# Minibinder design against a glycosyl transferase family 1 domain-containing protein

The target is a glycosyl transferase family 1 domain-containing protein from Actinomycetes.

Target sequence: MKLGFACSWDPVPEPTWSYTPWNLREALRSRAEVVDLGVTHSSLVRLGLKAAHARRVNGQWVSMWRHSRAARFYEESVLRKACSSLAPDAVLQIQDLAVLSRPYFLVQDLSYDVLLELLAREGSLTHFPSLSADSVQWSADRQRRVYASAAGVFAMSRWFADHLVSVTGLPASRVHVVNPGISALSGAVSDDVFARRVSSRRKLLMVGKDFHTKGGDQVVKALSVLRRDVDPAITLTVVGPSAWPLPGEVPDGVSFLGRLPVSELADLYDAHDLFVLPSRFEGFGIAFVEALSRGLPCVGRDAFAMPEIISAGRTGELVRSEEPEDLAKVIASVLADDSIYQHTWDAREETARHYSWGRAADDVVRIAGQG

Starting binder: SKYKDELEDFLDDYDDGRPDLEGDPELRAAFAFVLRNYDAYERRLGREPTEADEDDFAREFEDEFGDEFFDEF

The predicted pose of the binder on its target:
Amino acid sequence: MKLGFACSWDPVPEPTWSYTPWNLREALRSRAEVVDLGVTHSSLVRLGLKAAHARRVNGQWVSMWRHSRAARFYEESVLRKACSSLAPDAVLQIQDLAVLSRPYFLVQDLSYDVLLELLAREGSLTHFPSLSADSVQWSADRQRRVYASAAGVFAMSRWFADHLVSVTGLPASRVHVVNPGISALSGAVSDDVFARRVSSRRKLLMVGKDFHTKGGDQVVKALSVLRRDVDPAITLTVVGPSAWPLPGEVPDGVSFLGRLPVSELADLYDAHDLFVLPSRFEGFGIAFVEALSRGLPCVGRDAFAMPEIISAGRTGELVRSEEPEDLAKVIASVLADDSIYQHTWDAREETARHYSWGRAADDVVRIAGQG
Amino acid sequence: SKYKDELEDFLDDYDDGRPDLEGDPELRAAFAFVLRNYDAYERRLGREPTEADEDDFAREFEDEFGDEFFDEF
């Protein structure tokens, strides 16, 4: 079977969507004949789309141009031409690029139906500041048309698969849970890392570019509570934002490192005692899997896919409120729980084996080959 | 240049593919703005642009916007 691989690549393709399409395509190439359908934007088209959809939000320019009608039209046109020219037997799309005349499957972590629910519940979409309600509705309607003709959807989490069936209304037989992989982090985790975590648990880590979306404001406030009420030696390392995202100076106990390259992540996880990321919005949560693969327990939010990644009471805990005191209590409970540290350490290698791109590619080829 | 031709072809295809939308004057204005800046860039360059020259233009143009547009999540 000749499998077409369709992705709307960034100008530098490899980091597109946190390496997800790149890693999946490379894993598929060793298992099937893969033809890259190469959906890219010319620079002038991209700049025009970005400029046309740019808004000023909190003193910054933002552009959700990839969600626009014009961007969708462009991507559909490019993909259909590539399909006609290269004539694959089936197409794997990252995410929902077009209705095609050939059999096709989608790979997704979220839908516009999820965004519609958030909009209805909260009145706005803080994670997508330039998207209007009408734009989200149009995109949801378009996406349902792409689903209607799809041979299947590979949902990255059970949470999202269930949403596709129960809310979007796809037949369960067309929805398949295929967890993503992680990049292999360098080297095995040393027993010295575990020994340190047994003897001292005080170094918290948060990794994420979108500080507010990842709950960073709640984490910083929770740190203040922990340092006051539990142990003044507790610290927080923040990685991801390009500049310190809160007013004023970086607080005592916080180490702000900015952006770090992927090559430094293994050492970063290994240097810390608890991964804390109470995200308000999360497509899957690769960073949790990365931390767990290093034997690092996690605190996340009881939402999205986080409850299926983090085994509450075994590999971490889940916070259920926005109150900093509640997050501080959850963090303190994990730091005090020897069994969580032992379970997480014992599970680290199985976590890494399960969340591999090789397994994801095997699943995709098996299901797409059935037809 | 070939890059300007690609932009013009896209705009023509978009107008033709969406007859129910009567075009999009804000989209057209934004693309006209990009084209004016690219024309000035080509004049300064004084030769046929390469792919590297287009990348340089894109960086220069984006600096006006602060260079950290939010893309998709």
């Amino acid at each position: 079977m000749k499998l077409g691989f369709a992705c709307s690549w960034d100008p530098v393709p490899e980091p597109t969507w946190s390496y997800t399409p790149w890693n999946l395509r490379e894993a598929l190439r060793s298992r099937a004949e893969v033809v890259d359908l190469g959906v890219t934007h010319s620079s002038l088209v991209r700049l025009g789309l970005k400029a046309a959809h740019a808004r000023r939000v909190n003193g910054q320019w933002v552009s959700m141009w990839r969600h626009s009608r014009a961007a969708r039209f462009y991507e559909e046109s490019v993909l259909r031409k590539a399909c006609s020219s290269l004539a694959p037997d089936a197409v794997l799309q990252i995410q929902d690029l077009a209705v095609l005349s050939r059999p096709y499957f989608l790979v997704q972590d979220l839908s516009y139906d999820v965004l519609l629910e958030l909009l209805a519940r909260e009145g706005s979409l803080t994670h997508f500041p330039s998207l209007s309600a009408d734009s989200v509705q149009w995109s949801a309607d378009r996406q349902r048309r792409v689903y209607a003709s799809a041979a299947g959807v590979f949902a990255m989490s059970r949470w999202f698969a269930d949403h596709l069936v129960s809310v979007t209304g796809l037949p369960a037989s067309r929805v398949h849970v295929v967890n993503p992989g992680i990049s292999a982090l360098s080297g095995a985790v040393s027993d010295d890392v575990f020994a340190r975590r047994v003897s001292s648990r005080r170094k918290l880590l948060m990794v994420g570019k979108d500080f507010h979306t990842k709950g960073g404001d709640q984490v910083v406030k929770a740190l203040s509570v922990l340092r006051r009420d539990v142990d003044p030696a507790i610290t927080l390392t923040v990685v991801g934002p390009s500049a310190w995202p809160l007013p004023g100076e970086v607080p005592d106990g916080v180490s702000f490192l900015g952006r770090l390259p992927v090559s430094e992540l293994a050492d970063l996880y290994d240097a810390h005692d608890l991964f804390v990321l109470p995200s308000r919005f999360e497509g899957f949560g690769i960073a949790f899997v990365e931390a767990l693969s290093r034997g690092l327990p996690c605190v996340g939010r009881d939402a999205f896919a986080m409850p299926e990644i983090i085994s509450a009471g075994r590999t971490g805990e889940l916070v259920r409120s926005e109150e900093p005191e509640d997050l501080a209590k959850v963090i303190a409970s994990v730091l005090a729980d020897d069994s969580i540290y032992q379970h997480t350490w014992d599970a680290r290698e199985e976590t890494a084996r399960h969340y591999s791109w090789g397994r994801a590619a095997d699943d995709v080829v098996r299901i797409a080959g059935q037809g | 240049s070939k890059y300007k031709d690609e932009l013009e072809d896209f705009l023509d295809d978009y107008d033709d593919g969406r007859p129910d939308l009567e075009g999009d004057p804000e989209l057209r204005a934004a693309f006209a703005f990009v084209l004016r800046n690219y024309d000035a860039y080509e004049r300064r360059l004084g030769r046929e642009p390469t792919e590297a020259d287009e990348d340089d233009f894109a960086r220069e143009f984006e600096d006006e916007f602060g260079d950290e547009f939010f893309d998709e999540f």

All structures and outcomes here are computed predictions, and none is confirmed by experiment.

1. Carrying L7A, the binder is predicted to attach more firmly than the starting design. L7, in its first helix, rests against target L44 and V45, which alanine only grazes. The pose shifts: binder F10 reaches target L49 and F73, and binder D55 hydrogen-bonds to target S43. The smaller side chain may let the helix settle better. This variant becomes the running best.

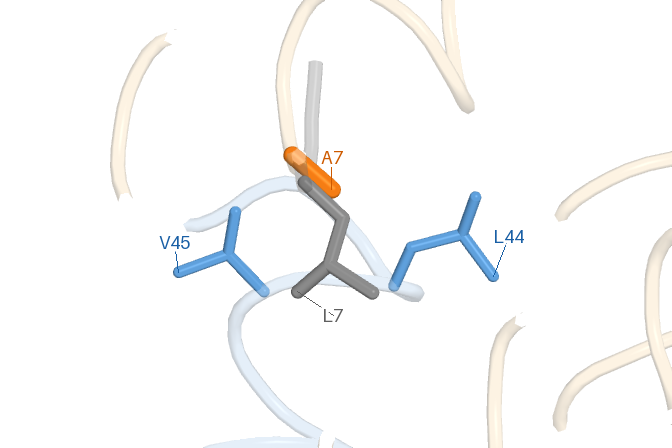
L7A, with the old side chain in gray, the new one in orange, and target L44 and V45 in blue. In every panel, a dashed line is a polar contact in that particular model; the description keeps to bonds found in a majority of the models.

2. With F69R, predicted binding stays about the same. This binder loop position trades contact with target A51 for a salt bridge to target D210. Binder F73 finds new contacts while binder F10 and F70 lose some, so the changes may cancel. The substitution is not kept.

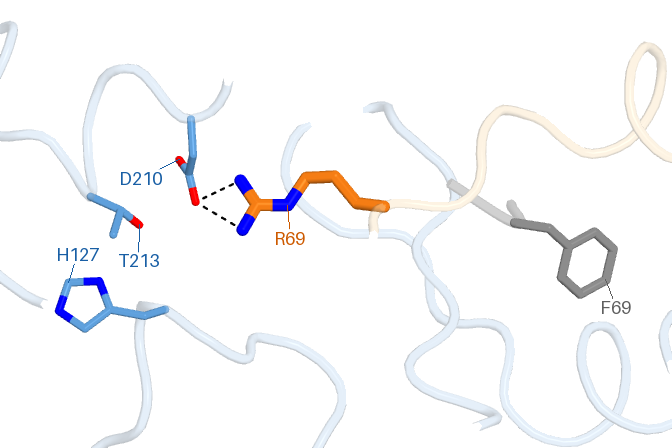
F69R near target H127, D210 and T213, with the old binder laid onto the new pose.

3. Y38Q with A58E is expected to weaken binding. In the binder's third helix, E58 gains a hydrogen bond to target S43 and a salt bridge to target R46. In the second helix, however, glutamine loses the tyrosine's contact with target L44, and in the shifted pose binder F10 leaves target L49, A70 and F73. The lost nonpolar packing probably outweighs the polar gains. The pair is dropped.

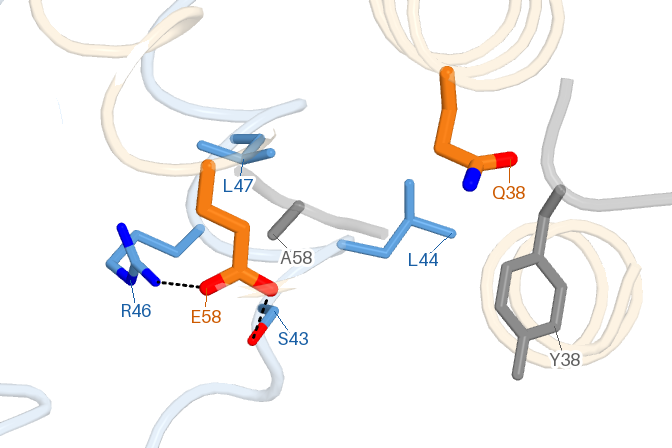
Y38Q and A58E with target S43, L44, R46 and L47.

4. Carrying F10L and D55Q, the binder is predicted to hold less firmly. Its F10 ring spans target V45, L49, A70, F73 and Y74, whereas leucine reaches only Y74. Glutamine at binder position 55, in the third helix, gives up the hydrogen bond to target S43. Either loss could be responsible, and the running best stands.

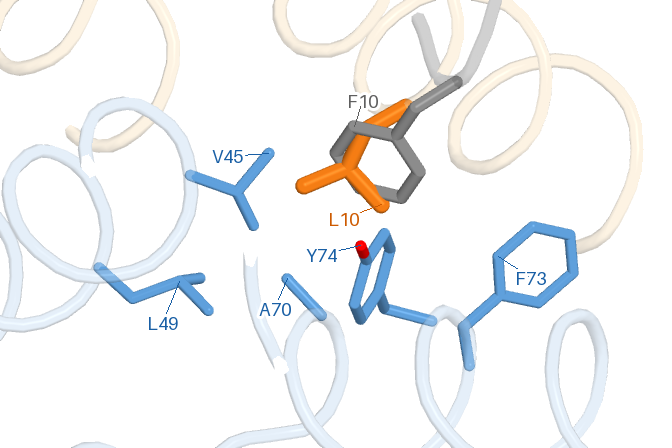
F10L among target V45, L49, A70, F73 and Y74.

5. With E72Q and F73Y, computed binding stays roughly where it is. These final two binder residues have no lasting contact with the target before or after, which likely explains the lack of effect. Neither substitution is kept.

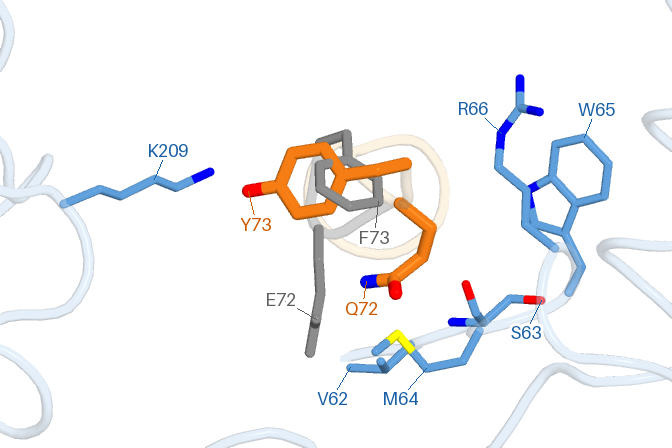
E72Q and F73Y near target V62 to R66 and K209, with the old binder laid onto the new pose.

6. F31Y with A58M is expected to weaken binding greatly. In the running best, second-helix F31 lies against target V45, G48 and L49, and binder A58 against target L47. The variant cannot be placed reliably, so its contacts offer no explanation. A buried hydroxyl or a bulkier methionine might fit poorly. Both are dropped.

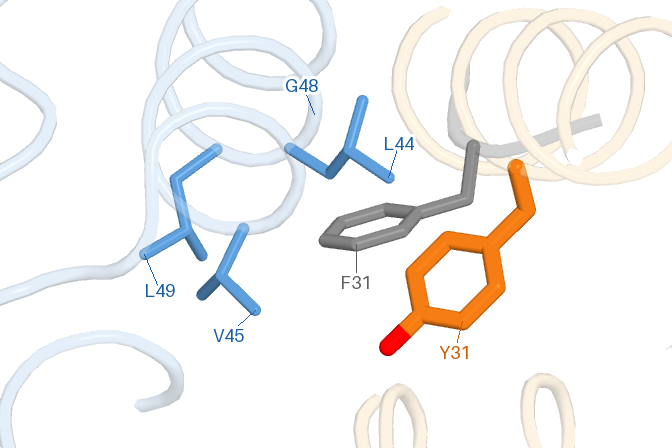
F31Y near target L44, V45, G48 and L49, with the variant laid onto the earlier design's pose.

7. Carrying A58E and D71W, the binder is predicted to attach more firmly. Its E58 keeps contact with target L47 and adds salt bridges to target R46 and K50 and a hydrogen bond to target S43. In the binder's tail, where aspartate has no stable partner, tryptophan lies against target H127, F128, D210 and T213. The pose shifts, and either the charge pairing or the large ring could drive the gain. Both are kept.

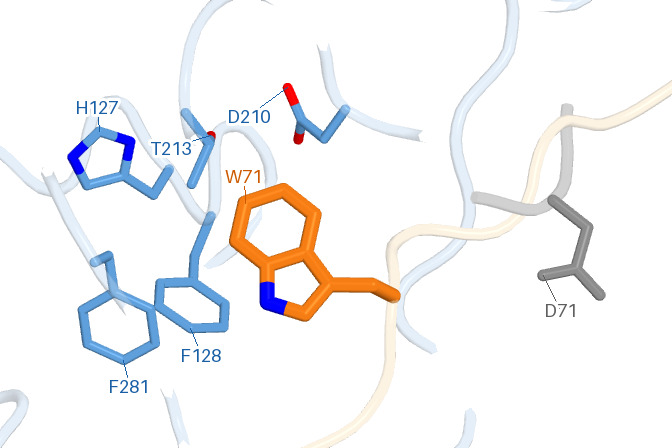
D71W with target H127, F128, D210, T213 and F281, with the old binder laid onto the new pose.

8. With L21E and E68D, both in binder loops, predicted binding goes up. Position 21 has no stable contact either way, and the light touch of position 68 on target Q60 to S63 narrows to W61. Binder F73 picks up target M64, but the contacts do not clearly explain the gain. Both are carried forward.

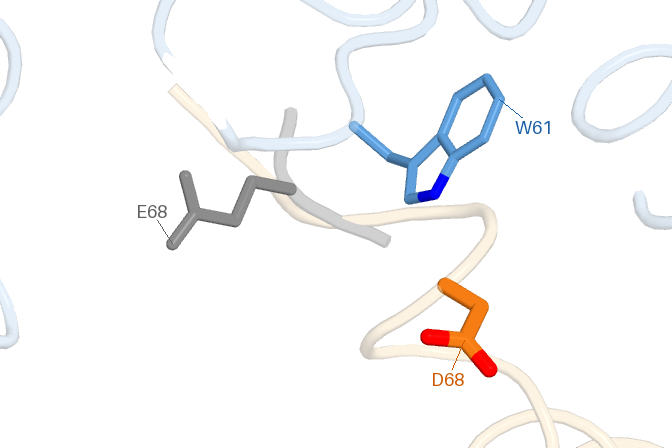
E68D beside target W61, with the old binder laid onto the new pose.

9. Y38V with D67M is expected to weaken binding sharply. Valine hardly reaches target L44, and binder F57 loses target L44 and L47. Binder loop position 67 moves from brushing target W61 to resting on target A51. Together with variant 3, this suggests that the Y38 ring matters, though neither variant isolates it. The running best is unchanged.

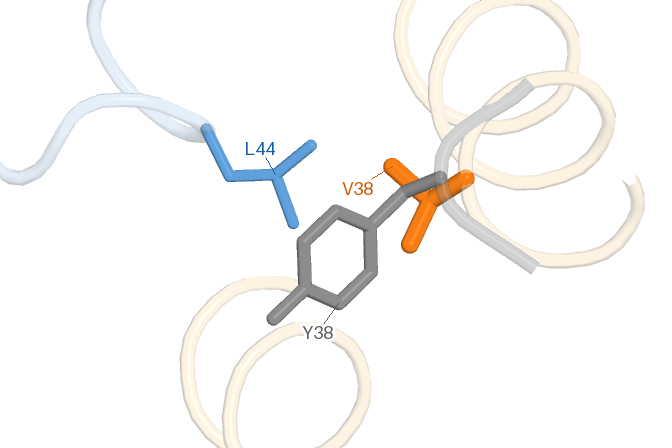
Y38V beside target L44.

10. Carrying F33E and E54M, the binder is predicted to hold more firmly. Its position 33, in the second helix, has no lasting contact in either form. In the third helix, E54 only skims target S43 and L44, while methionine sits against both, plausibly because a nonpolar chain suits the leucine. Binder Y3 and E6 also gain contacts, although binder E58 loses its hydrogen bond. Both substitutions are kept.

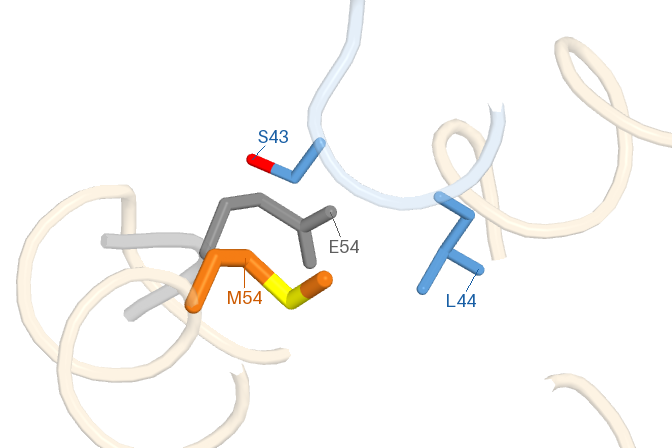
E54M with target S43 and L44.

11. With Y14V and F61W, computed binding goes down. Binder Y14, in the first helix, covers target A70 and F73, but valine keeps only A70. Binder position 61, in the third helix, meets target L47 with either ring. The pose shifts, and binder D13, F31 and E58 lose packing, so either size change may disturb the fit. Neither is kept.

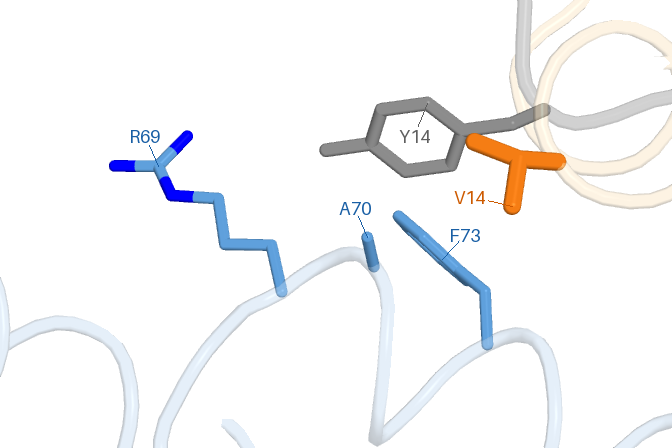
Y14V with target R69, A70 and F73.

12. V34Q is expected to weaken binding. The valine, in the binder's second helix, sits against target L47, while glutamine meets target A51 instead. A compact nonpolar side chain appears to suit that leucine better than a longer polar one. Valine stays.

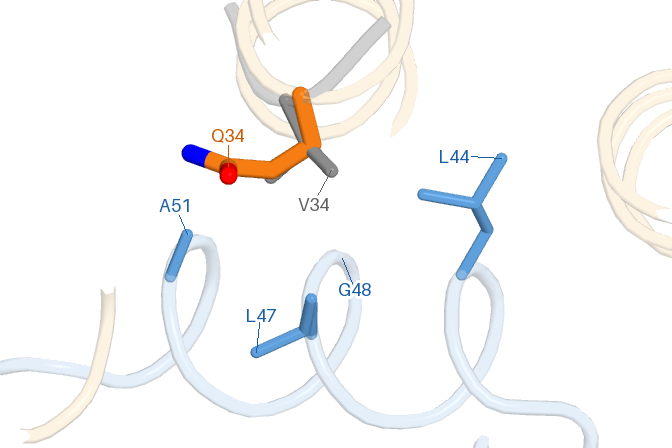
V34Q with target L44, L47, G48 and A51.

13. Carrying G17A and E64Q, the binder is predicted to attach more firmly. In its first helix, alanine reaches target F73 where glycine makes no stable contact, and it may also steady the helix. Binder E21 now forms a salt bridge with target R69. Position 64, in the third helix, loses a faint contact with target W61. The two effects are not separated, and both substitutions are kept.

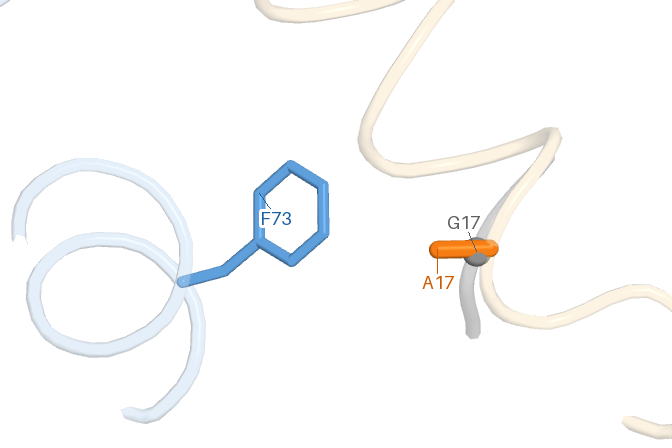
G17A beside target F73.

14. With E26D and F65G, predicted binding goes down. In the binder's second helix, the shorter aspartate loses the salt bridge to target R55. In the third, glycine loses both packing and a backbone hydrogen bond with target W61. The pose shifts, and a new salt bridge from binder D68 to target R56 apparently fails to compensate. The pair is dropped.

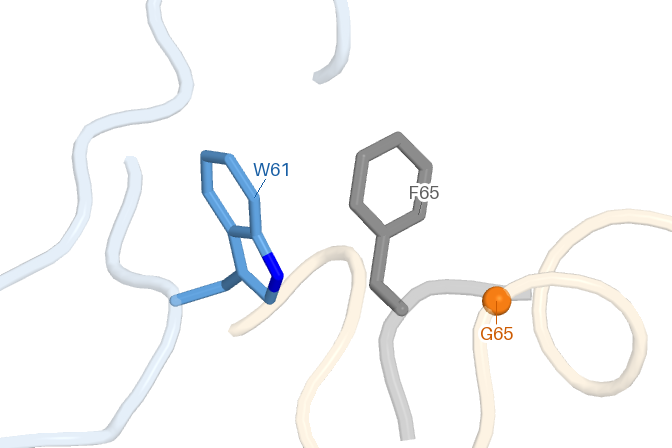
F65G beside target W61.

The best design overall is variant 13, which is predicted to bind far better than the start, with a confidently modelled interface. It carries L7A, G17A, L21E, F33E, E54M, A58E, E64Q, E68D and D71W.

Final binder: SKYKDEAEDFLDDYDDARPDEEGDPELRAAFAEVLRNYDAYERRLGREPTEADMDDFEREFEDQFGDDFFWEF

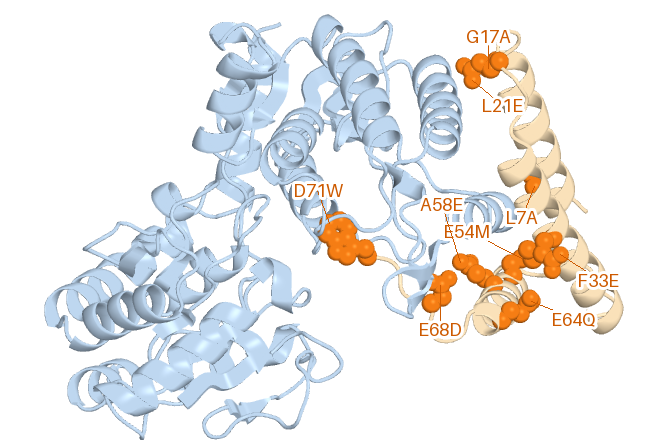
The final complex, with the target in pale blue, the binder in pale orange, and side chains that differ from the start as orange spheres.

The predictions favor a binder that covers the target's nonpolar helical surface, from L44 to A52 and across A70, F73 and Y74. Aromatic rings at binder positions 10, 14, 31, 38, 57 and 61 carry this packing, with a compact valine at 34. Alanine is preferred to leucine at 7, and alanine at 17 and methionine at 54 add contacts in improved variants.

Around that core, the favored design sets glutamates against the target's basic residues: binder E58 and E62 at the target's R46 and K50 patch, binder E26 at target R55, and binder E21 at target R69. Large rings cover the outlying sites, with binder F65 on target W61 and binder W71 on target H127 and F128.

The predictions disfavor glutamine at binder position 34. On the less certain evidence of paired substitutions, they also disfavor removing the rings at 10, 14, 38 or 65, enlarging those at 31 or 61, and shortening the glutamate at 26.